Mutations in an antibody Fv directed at the chaperone NapD

The surface of NapD covered by the binder consisted of β-strands, an adjoining loop and one side of a helix, with charged residues bordering a largely nonpolar patch. The target was the gammaproteobacterial protein, possibly a single domain of it, and the binder was an antibody Fv. All structures and changes in binding were predicted by computation, and none was confirmed by measurement.

Target sequence: MSIAGVLVHTRPERIDAVRTQLTQLPGVEIHAVTPEGKLVVTVEEDDERMTGETVMHMYDIDGVLSAAMIYHHFENDAAEQEASL

Starting design: VH: EVQLVESGGGVVQPGGSLRLSCAVSGFTVSDYFMHWVRQAPGKGLDWVSLISADEDDTYYADSVKGRFTISRDSSKNSLYLQMNSLRTEDTALYYCAKAKSSSILLFFLGLDIWGQGTMVTVSS VL: DIQMTQSPSSLSASVGDRVTITCRASQSIEKSLNWYQQKPGKAPKLLIYVASKLQSGVPSRFSGSGSGTDFTLTISSLQPEDFATYYCQQKFFIPFTFGPGTKVDIK

Predicted complex (target, then binder):
């Protein structure tokens, strides 16, 4: 089990389209959106390789300016219930 | 031991200014996302503003944008709301509230600690 | 901006009743929905966050469910201390918005 927190930055006018495409990726959940186009995203997959592949596909979405993995490897930290996104 | 205490409310005429303070104890004010939420007498809750942890990013409700400024002072462990160009519809009990979150990746979490509020009345 | 509605606006119930309150968002907010309880003259208290997660110290008779646009707060067996006004709040889109509240009164 691998979970990554990703901050996706998109053009504000592309938020809805990017949300739609992000939710089509395996293991992706969106938790919040800022007015300037930052999306708070988690990726949860069976292993780190699959998680990494999913994050890399985020760069291919039209309108995505950046996708930064902020944290990774919640295996031992998964006991922190408030960080389980 | 965690406590938020608001002050600075009062009666002011339309067009006037007030500065609200929120004294924080039991945690460091810059470690968490901090909010102002207001409630007009007999009405529901109305979100006003937030300031991010660490980064000093600020966001405002459209109804107060350009008139209100949220800020904090870490040396005094306090949150502030500067309110300018006050209108009668700004009349409310103003709460200071702490989010559960200490980072933008968690800012969608709830507001787990609230003060008791300070009353602002804007009337002629 | 996201508009939040709540149903019913008020209800009367007896101790021991199962109470269900609904909250609807004008567009999908995923699971980023919080529930608060407010008693007269008191500050709001967080009950549920992320649609279904129970805040520490909140009794297990409170539960939340839903995703997308439709959300439910359930009190499985109403207690005397549960007579209050309940607010939902979305924290998916800034500006964050509250529902108008649901008042739960003694029958």
């Amino acid at each position: 089990m691998s979970i990554a927190g990703v901050l996706v930055h998109t053009r504000p006018e592309r938020i809805d389209a990017v949300r739609t495409q992000l939710t089509q990726l395996p293991g992706v959940e969106i938790h919040a959106v800022t007015p300037e186009g930052k999306l708070v995203v988690t990726v949860e997959e069976d292993d780190e390789r699959m998680t990494g592949e999913t994050v890399m596909h985020m760069y291919d979405i039209d309108g995505v300016l950046s996708a930064a993995m902020i944290y990774h490897h919640f295996e031992n930290d998964a006991a922190e219930q408030e960080a389980s996104l | 031991e965690v406590q938020l205490v608001e002050s600075g409310g009062g009666v002011v005429q339309p067009g006037g200014s007030l500065r609200l303070s929120c004294a924080v104890s039991g945690f460091t004010v810059s470690d968490y996302f901090m909010h102002w939420v207001r409630q007009a007498p007999g009405k529901g809750l109305d979100w006003v503003s937030l300031i991010s942890a660490d980064e000093d990013d600020t966001y405002y409700a459209d109804s107060v944008k350009g008139r209100f400024t949220i800020s904090r002072d870490s040396s005094k462990n306090s949150l502030y709301l500067q309110m300018n160009s006050l209108r009668t519809e700004d009349t409310a009990l103003y709460y200071c509230a702490k989010a559960k979150s200490s980072s933008i990746l968690l800012f969608f979490l709830g507001l787990d600690i609230w003060g008791q509020g300070t009353m602002v009345t804007v009337s002629s | 901006d996201i508009q939040m509605t709540q149903s019913p606006s008020s209800l009367s119930a007896s101790v021991g009743d199962r109470v269900t309150i609904t909250c609807r968002a004008s567009q999908s907010i995923e699971k980023s929905l919080n529930w608060y309880q407010q008693k007269p003259g008191k500050a709001p208290k967080l009950l549920i966050y992320v649609a279904s997660k129970l805040q520490s110290g909140v009794p297990s008779r409170f539960s939340g469910s839903g995703s997308g646009t439709d959300f439910t707060l359930t009190i499985s067996s109403l207690q005397p201390e549960d007579f209050a006004t309940y607010y939902c709040q979305q924290k998916f889109f800034i500006p964050f918005t509250f529902g108008p509240g649901t008042k739960v009164d003694i029958k």

Numbering runs sequentially along each chain rather than following an antibody scheme. Binder residues are marked heavy or light, and unmarked residues belong to the target. Each mutant was built from and compared with the template, the best design up to that point, which at first was the starting design.

In the starting model, CDR-H3 laid nonpolar side chains over the target's strands: heavy I104 against L7, heavy L105 against V40, I70 and Y71, and heavy F107 and F108 against A32 and V40. CDR-L3 ran alongside I30 to P35. CDR-L1 made polar contacts with R19 and H31, and heavy Y59 of CDR-H2 met the loop at P35 and E36.

Light F92V and F93E rendered the binder far less sticky toward the target in the prediction, and no reliable pose was found. Light F92 had rested against R19 and I30 through V33, with a main-chain hydrogen bond to V33, which light F93 also touched. Valine probably covered too little of this surface, and glutamate is a poor partner for a nonpolar side chain, but the two effects were not separated.

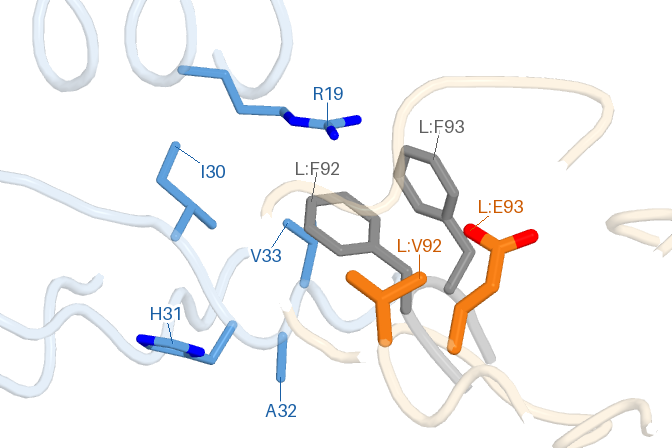
Light F92V and F93E beside R19 and I30 through V33, with old side chains gray, new ones orange and target residues blue. These views use one predicted model apiece and draw its polar contacts as dashes; the discussion ignores those that don't recur across predictions.

For predicted binding, heavy I104V and L106I with light I94H were very harmful, leaving the placement of the Fv uncertain. Heavy I104 had contacted L7 and light I94 had contacted P35, while heavy L106 had no stable partner. Shortening one nonpolar contact and making another more polar may both have contributed.

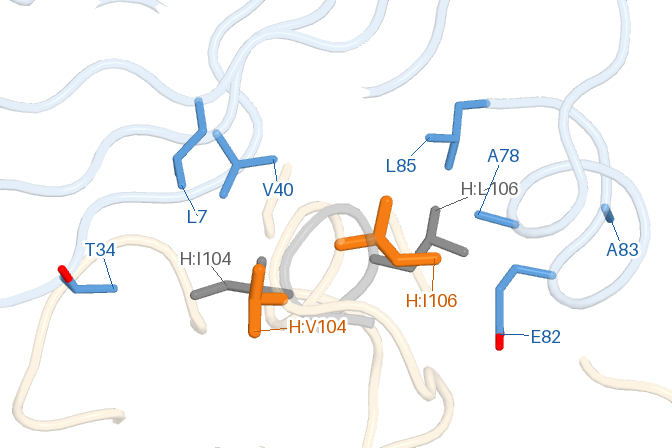
Heavy L106I and I104V with target L7, T34, V40 and L85.

The mutant with heavy L105H and L106I was a loser for modelled binding. The Fv shifted, and heavy H105 touched L7 and I70 but lacked the leucine's contacts with V40 and Y71. Heavy I106 reached L85, which did not rescue the mutant. A polar imidazole probably suited this hydrophobic patch less well than leucine.

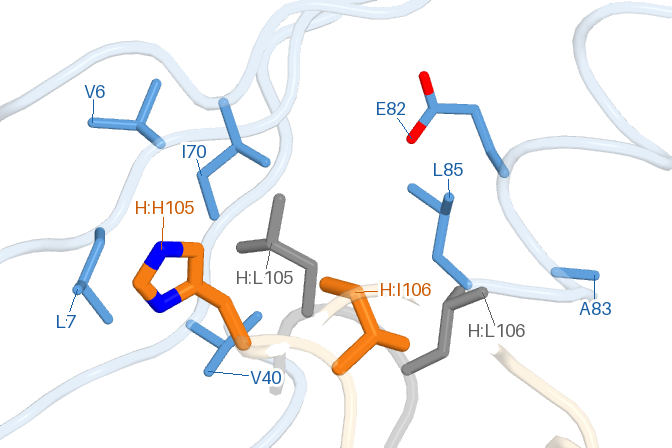
Heavy L105H and L106I with target L7, V40, I70 and L85.

Heavy Y59L and L105I with light I94L left the predicted hold much looser than the template's, with no dependable model of the complex. Leucine could not reproduce the hydrogen bond from heavy Y59 to E36. The other mutations kept their nonpolar character but moved a branch point, which may have spoiled the fit against V40, I70 and P35.

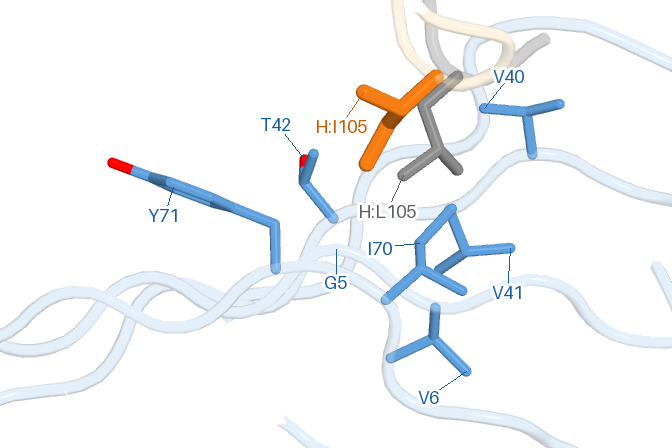
Heavy L105I with target V40, I70 and Y71.

Heavy L109N and light E30I were computed to make the binder much less sticky, and its position could not be assigned with confidence. Heavy L109 had made no lasting contact, whereas light E30 had formed a salt bridge with R19 on the target helix. Losing that charge pair was the more obvious explanation, although an effect on the shape of CDR-H3 remained possible.

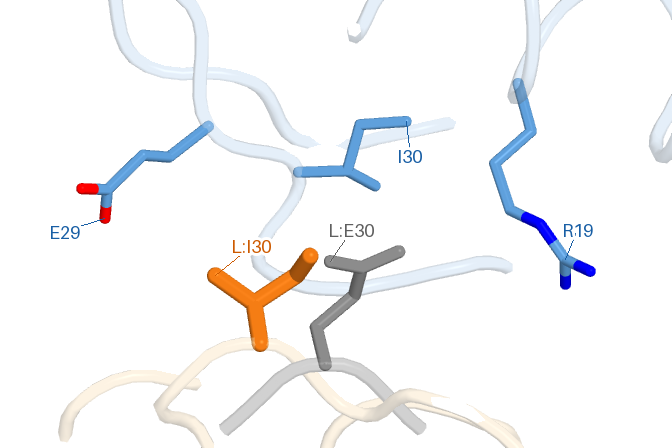
Light E30I with target R19, E29 and I30.

Heavy Y59D and L105M with light K91A were harmful to predicted binding. The aspartate put a negative charge close to E36, where tyrosine had made a hydrogen bond, and probably repelled it. Heavy M105 spread over G5, V6, L7, V40 and I70, while light position 91 only grazed H31 and A32, as before. Heavy F107 lost contact with V40, and light F93 with V33.

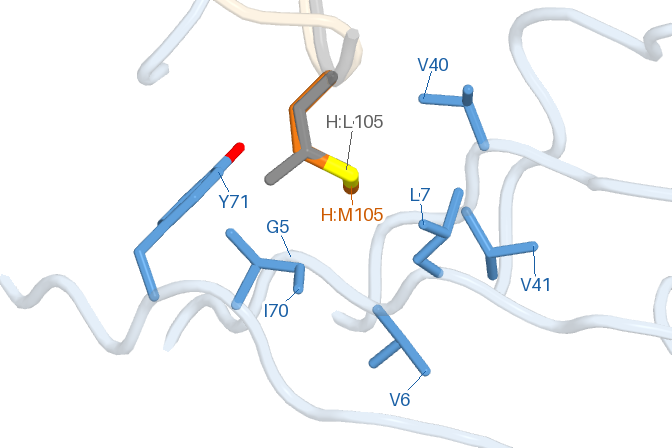
Heavy L105M with target G5, V6, L7, V40 and I70.

The pairing of heavy F108N and L109I came out a loser in the binding prediction. In an altered pose, heavy N108 touched H31 and hydrogen-bonded to its backbone but no longer covered A32 and V40. Heavy I109 met L85, heavy D57 formed a salt bridge with K38, and heavy Y59 reached T34. These gains apparently did not compensate for removing an aromatic ring from the nonpolar patch.

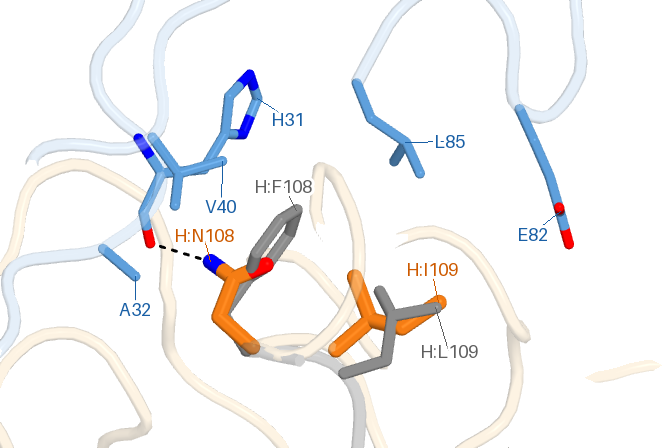
Heavy F108N and L109I with target H31, A32, V40 and L85.

Heavy Y59G and light Q27F loosened the computed hold greatly and gave no trustworthy pose. Glycine removed both the ring that had lain on P35 and the hydroxyl available to E36. Light Q27 had only brushed R19, so the tyrosine seemed the larger loss, though the added phenylalanine was not tested alone.

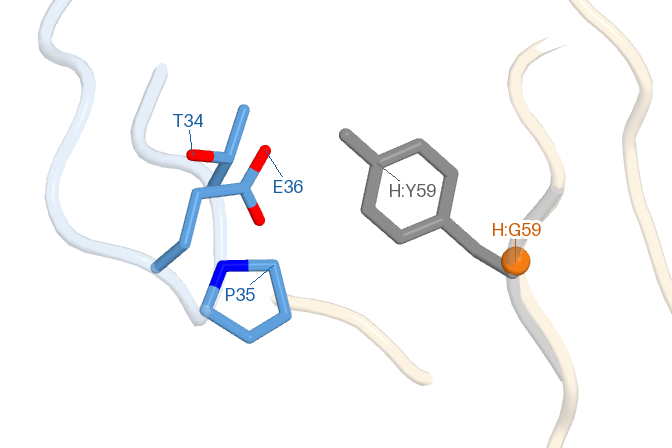
Heavy Y59G laid onto the template's pose, with target T34, P35 and E36.

With heavy L109R and light F93G, the binder was predicted to be less sticky. The Fv moved, and the arginine formed a salt bridge with E80, but the glycine scarcely reached V33, where light F93 had packed. A charge pair near the target's C-terminus may have been worth less than the lost packing, and glycine may also have made CDR-L3 more flexible.

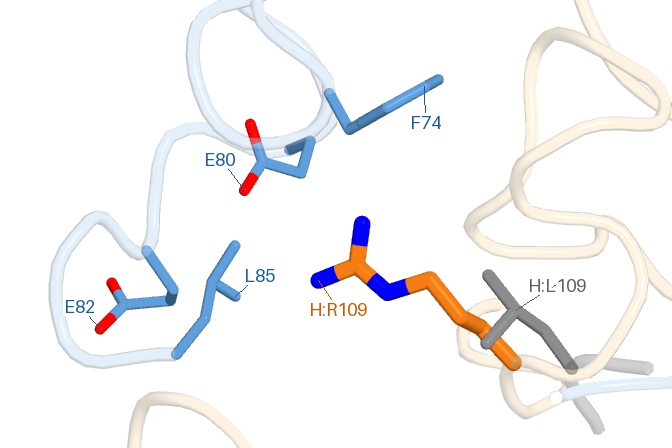
Heavy L109R with target F74, E80, E82 and L85.

For modelled binding, heavy Y59W and light S32K were severely harmful, and the complex was not confidently placed. Tryptophan kept an aromatic ring but lacked the tyrosine's hydroxyl. Lysine replaced a small serine that had hydrogen-bonded to the backbone of H31. Either larger side chain could have disrupted a closely fitted polar contact.

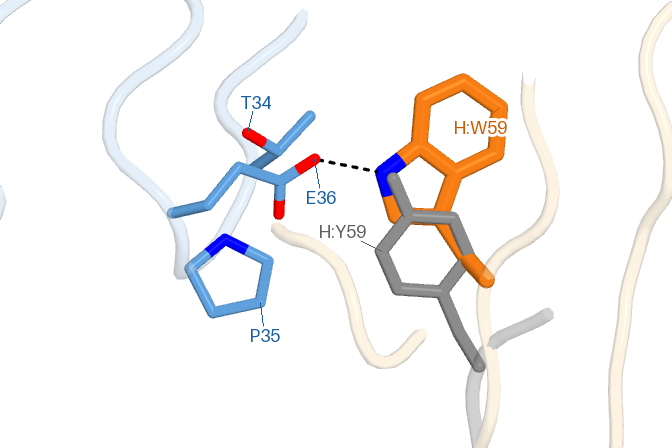
Heavy Y59W with target T34, P35 and E36.

The combination of heavy I104F and light K91T was a predicted winner for binding and became the template. Heavy F104 kept the contact with L7 and extended to T34 and K38, while light T91, like the lysine, was marginal to H31 and A32. Heavy D57 paired with K38 and heavy Y59 gained T34, although light F93 lost V33. The wider reach of the ring was a plausible cause, but removing a positive charge beside the interface could also have helped.

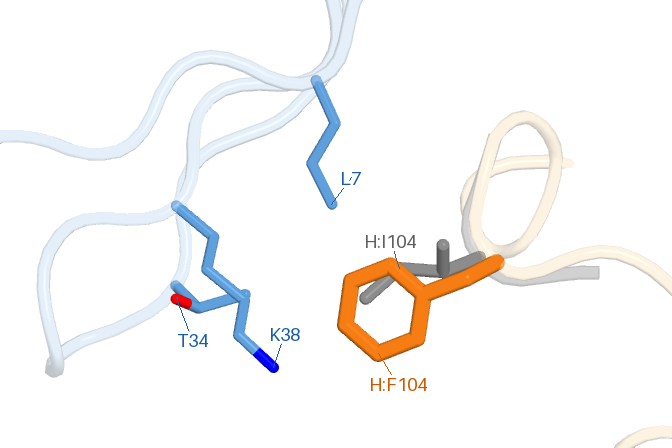
Heavy I104F with target L7, T34 and K38.

Heavy K100L and F108Y left the predicted hold tighter, and both were carried forward. Heavy Y108 covered H31, A32 and V40 just as phenylalanine had, and neither residue at heavy position 100 made a persistent contact. The contacts therefore did not explain the gain, though they showed that the site could accommodate a hydroxyl on the ring.

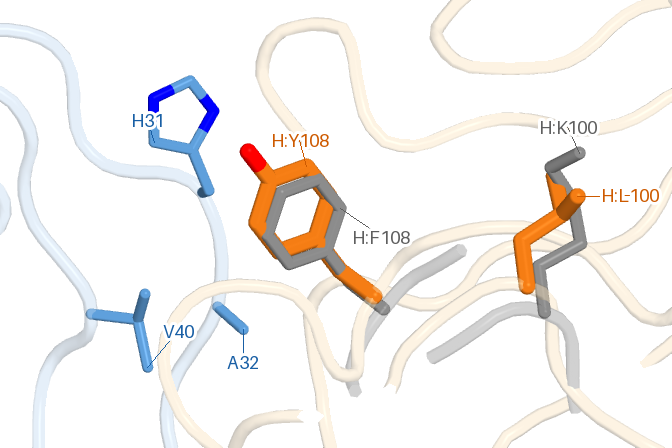
Heavy F108Y and K100L with target H31, A32 and V40.

Heavy L105V and F107I made the binder less sticky in the calculation. The template's heavy L105 had contacted G5, V6, V40 and I70, but after a change of pose the valine touched only T42. Heavy I107 kept V40 and exchanged A32 and T34 for H31. Heavy F104 left L7, T34 and K38 for I3, while light K31 paired with E29 and light K53 met L85. The smaller, β-branched side chains probably filled the central patch less well.

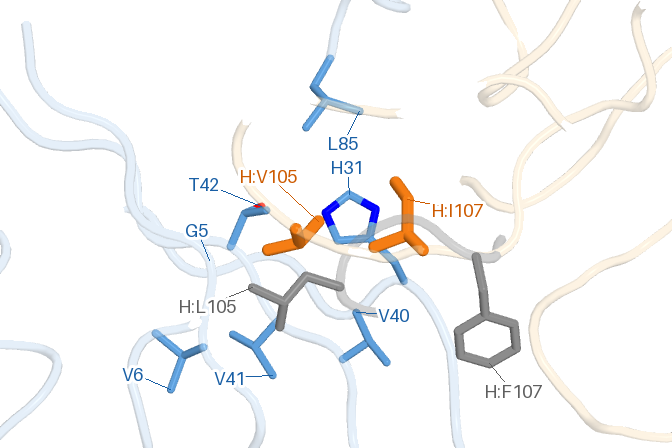
Heavy L105V and F107I, with the template laid onto the new pose, near target H31, V40 and T42.

Heavy F107V and light T91I were harmful to computed binding. The valine retained V40 but lost A32 and T34, the pose changed, and heavy F104 came away from L7. Light I91 remained at the fringe of H31 and A32. Both aliphatic replacements of heavy F107 had thus lost the same contacts, suggesting that a broad ring was needed to span this surface.

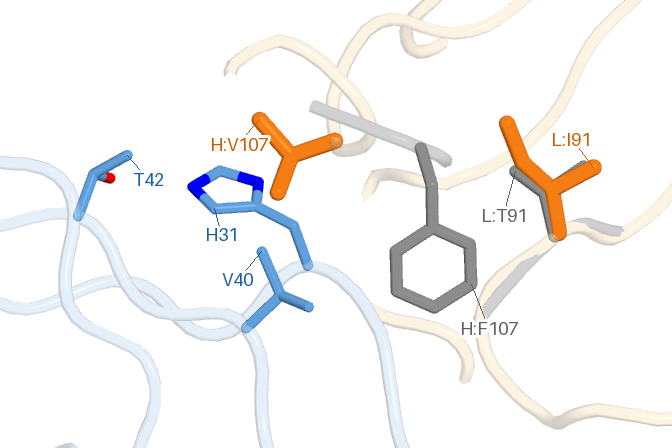
Heavy F107V and light T91I, with the template laid onto the new pose, near target H31, V40 and T42.

The mutant carrying heavy Y59S and light I94L was, by prediction, a loser by a wide margin. In the shifted complex, heavy S59 made no stable contact, whereas tyrosine had covered T34, P35 and E36 and hydrogen-bonded to E36. Light L94 touched T34 and P35 but lacked the main-chain hydrogen bond to V33 that isoleucine made in this template. A hydroxyl on so short a side chain apparently could not stand in for tyrosine.

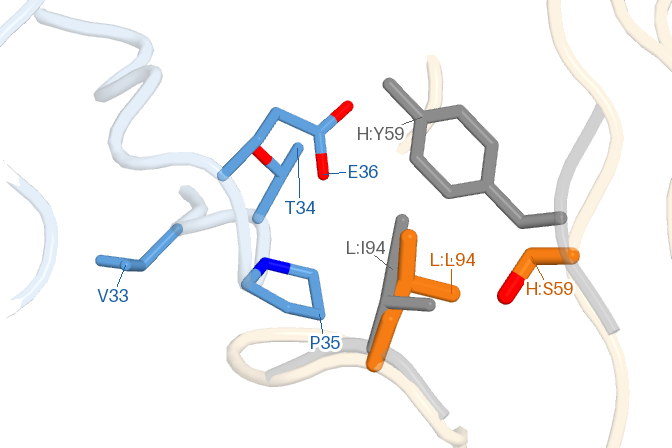
Light I94L and heavy Y59S with target V33, T34, P35 and E36.

Heavy F104I and Y108F with light E30Y left the modelled hold far looser, without a credible pose. The heavy mutations restored starting residues, giving up the ring that lay on L7, T34, K38 and V40 and the hydroxyl at heavy position 108. Because those residues had supported a defined complex in the starting design, suspicion fell also on the lost salt bridge between light E30 and R19.

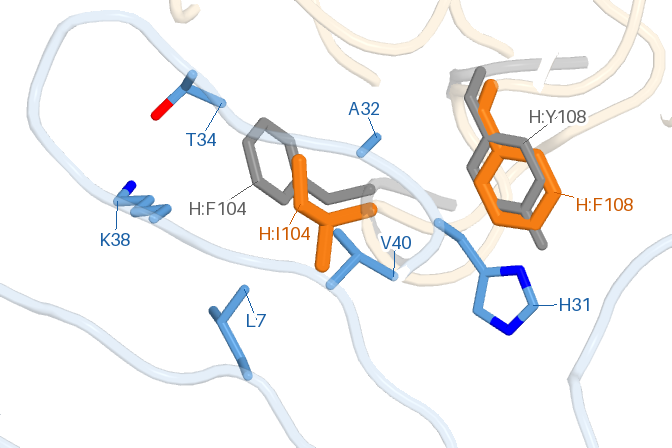
Heavy Y108F and F104I with target L7, H31, A32, T34, K38 and V40.

Heavy D57S, S101P and L106G were predicted to render the binder stickier, and all were kept. Heavy S57 gave up the salt bridge with K38, heavy P101 just reached S84, and heavy G106 lost a glancing contact with F74. The Fv repositioned, with heavy F104 moving from L7, T34 and K38 to I70. These contacts did not account for the improvement; proline and glycine may have favored a different conformation of CDR-H3.

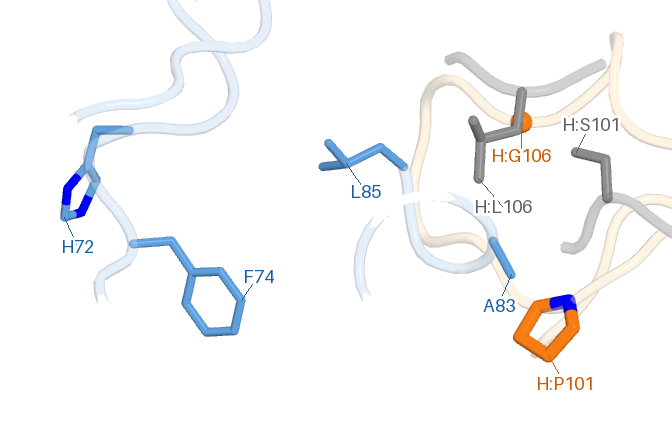
Heavy L106G and S101P with target H72, F74, A83 and L85.

This last mutant was the best design overall, with a confidently modelled interface and far better predicted binding than the start. It carried heavy D57S, K100L, S101P, I104F, L106G and F108Y, and light K91T.

Final design: VH: EVQLVESGGGVVQPGGSLRLSCAVSGFTVSDYFMHWVRQAPGKGLDWVSLISADEDSTYYADSVKGRFTISRDSSKNSLYLQMNSLRTEDTALYYCAKALPSSFLGFYLGLDIWGQGTMVTVSS VL: DIQMTQSPSSLSASVGDRVTITCRASQSIEKSLNWYQQKPGKAPKLLIYVASKLQSGVPSRFSGSGSGTDFTLTISSLQPEDFATYYCQQTFFIPFTFGPGTKVDIK

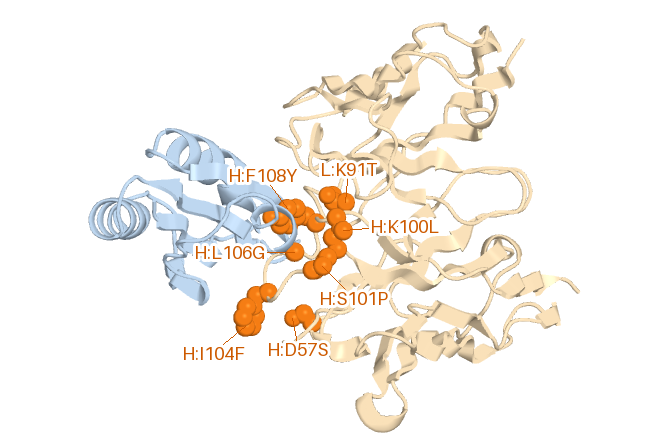
The final complex, with the target pale blue, the binder pale orange and side chains that differ from the start as orange spheres.

Mutations were always made in groups, so preferences at single positions remained inferences. On the target's strands, the predictions favored large hydrophobic side chains from CDR-H3: heavy F104 on I70, heavy L105 on V40, heavy F107 on A32 and V40, and heavy Y108 on H31 and A32. In the final model, heavy Y108 also hydrogen-bonded to the backbone of L85. From CDR-L3 they favored light F92 along I30 to V33 with its main-chain hydrogen bond, light F93 on V33 and light I94 on P35.

At the borders, they favored tyrosine at heavy position 59 for T34, P35 and E36, an acidic light E30 opposite R19, and a small polar light S32 at the backbone of H31. They disfavored smaller or polar replacements for the central hydrophobic residues, a negative charge beside E36, and loss of the charge pair with R19. New peripheral salt bridges did not make up for lost packing, and the one with K38 was dispensable in the predicted best design.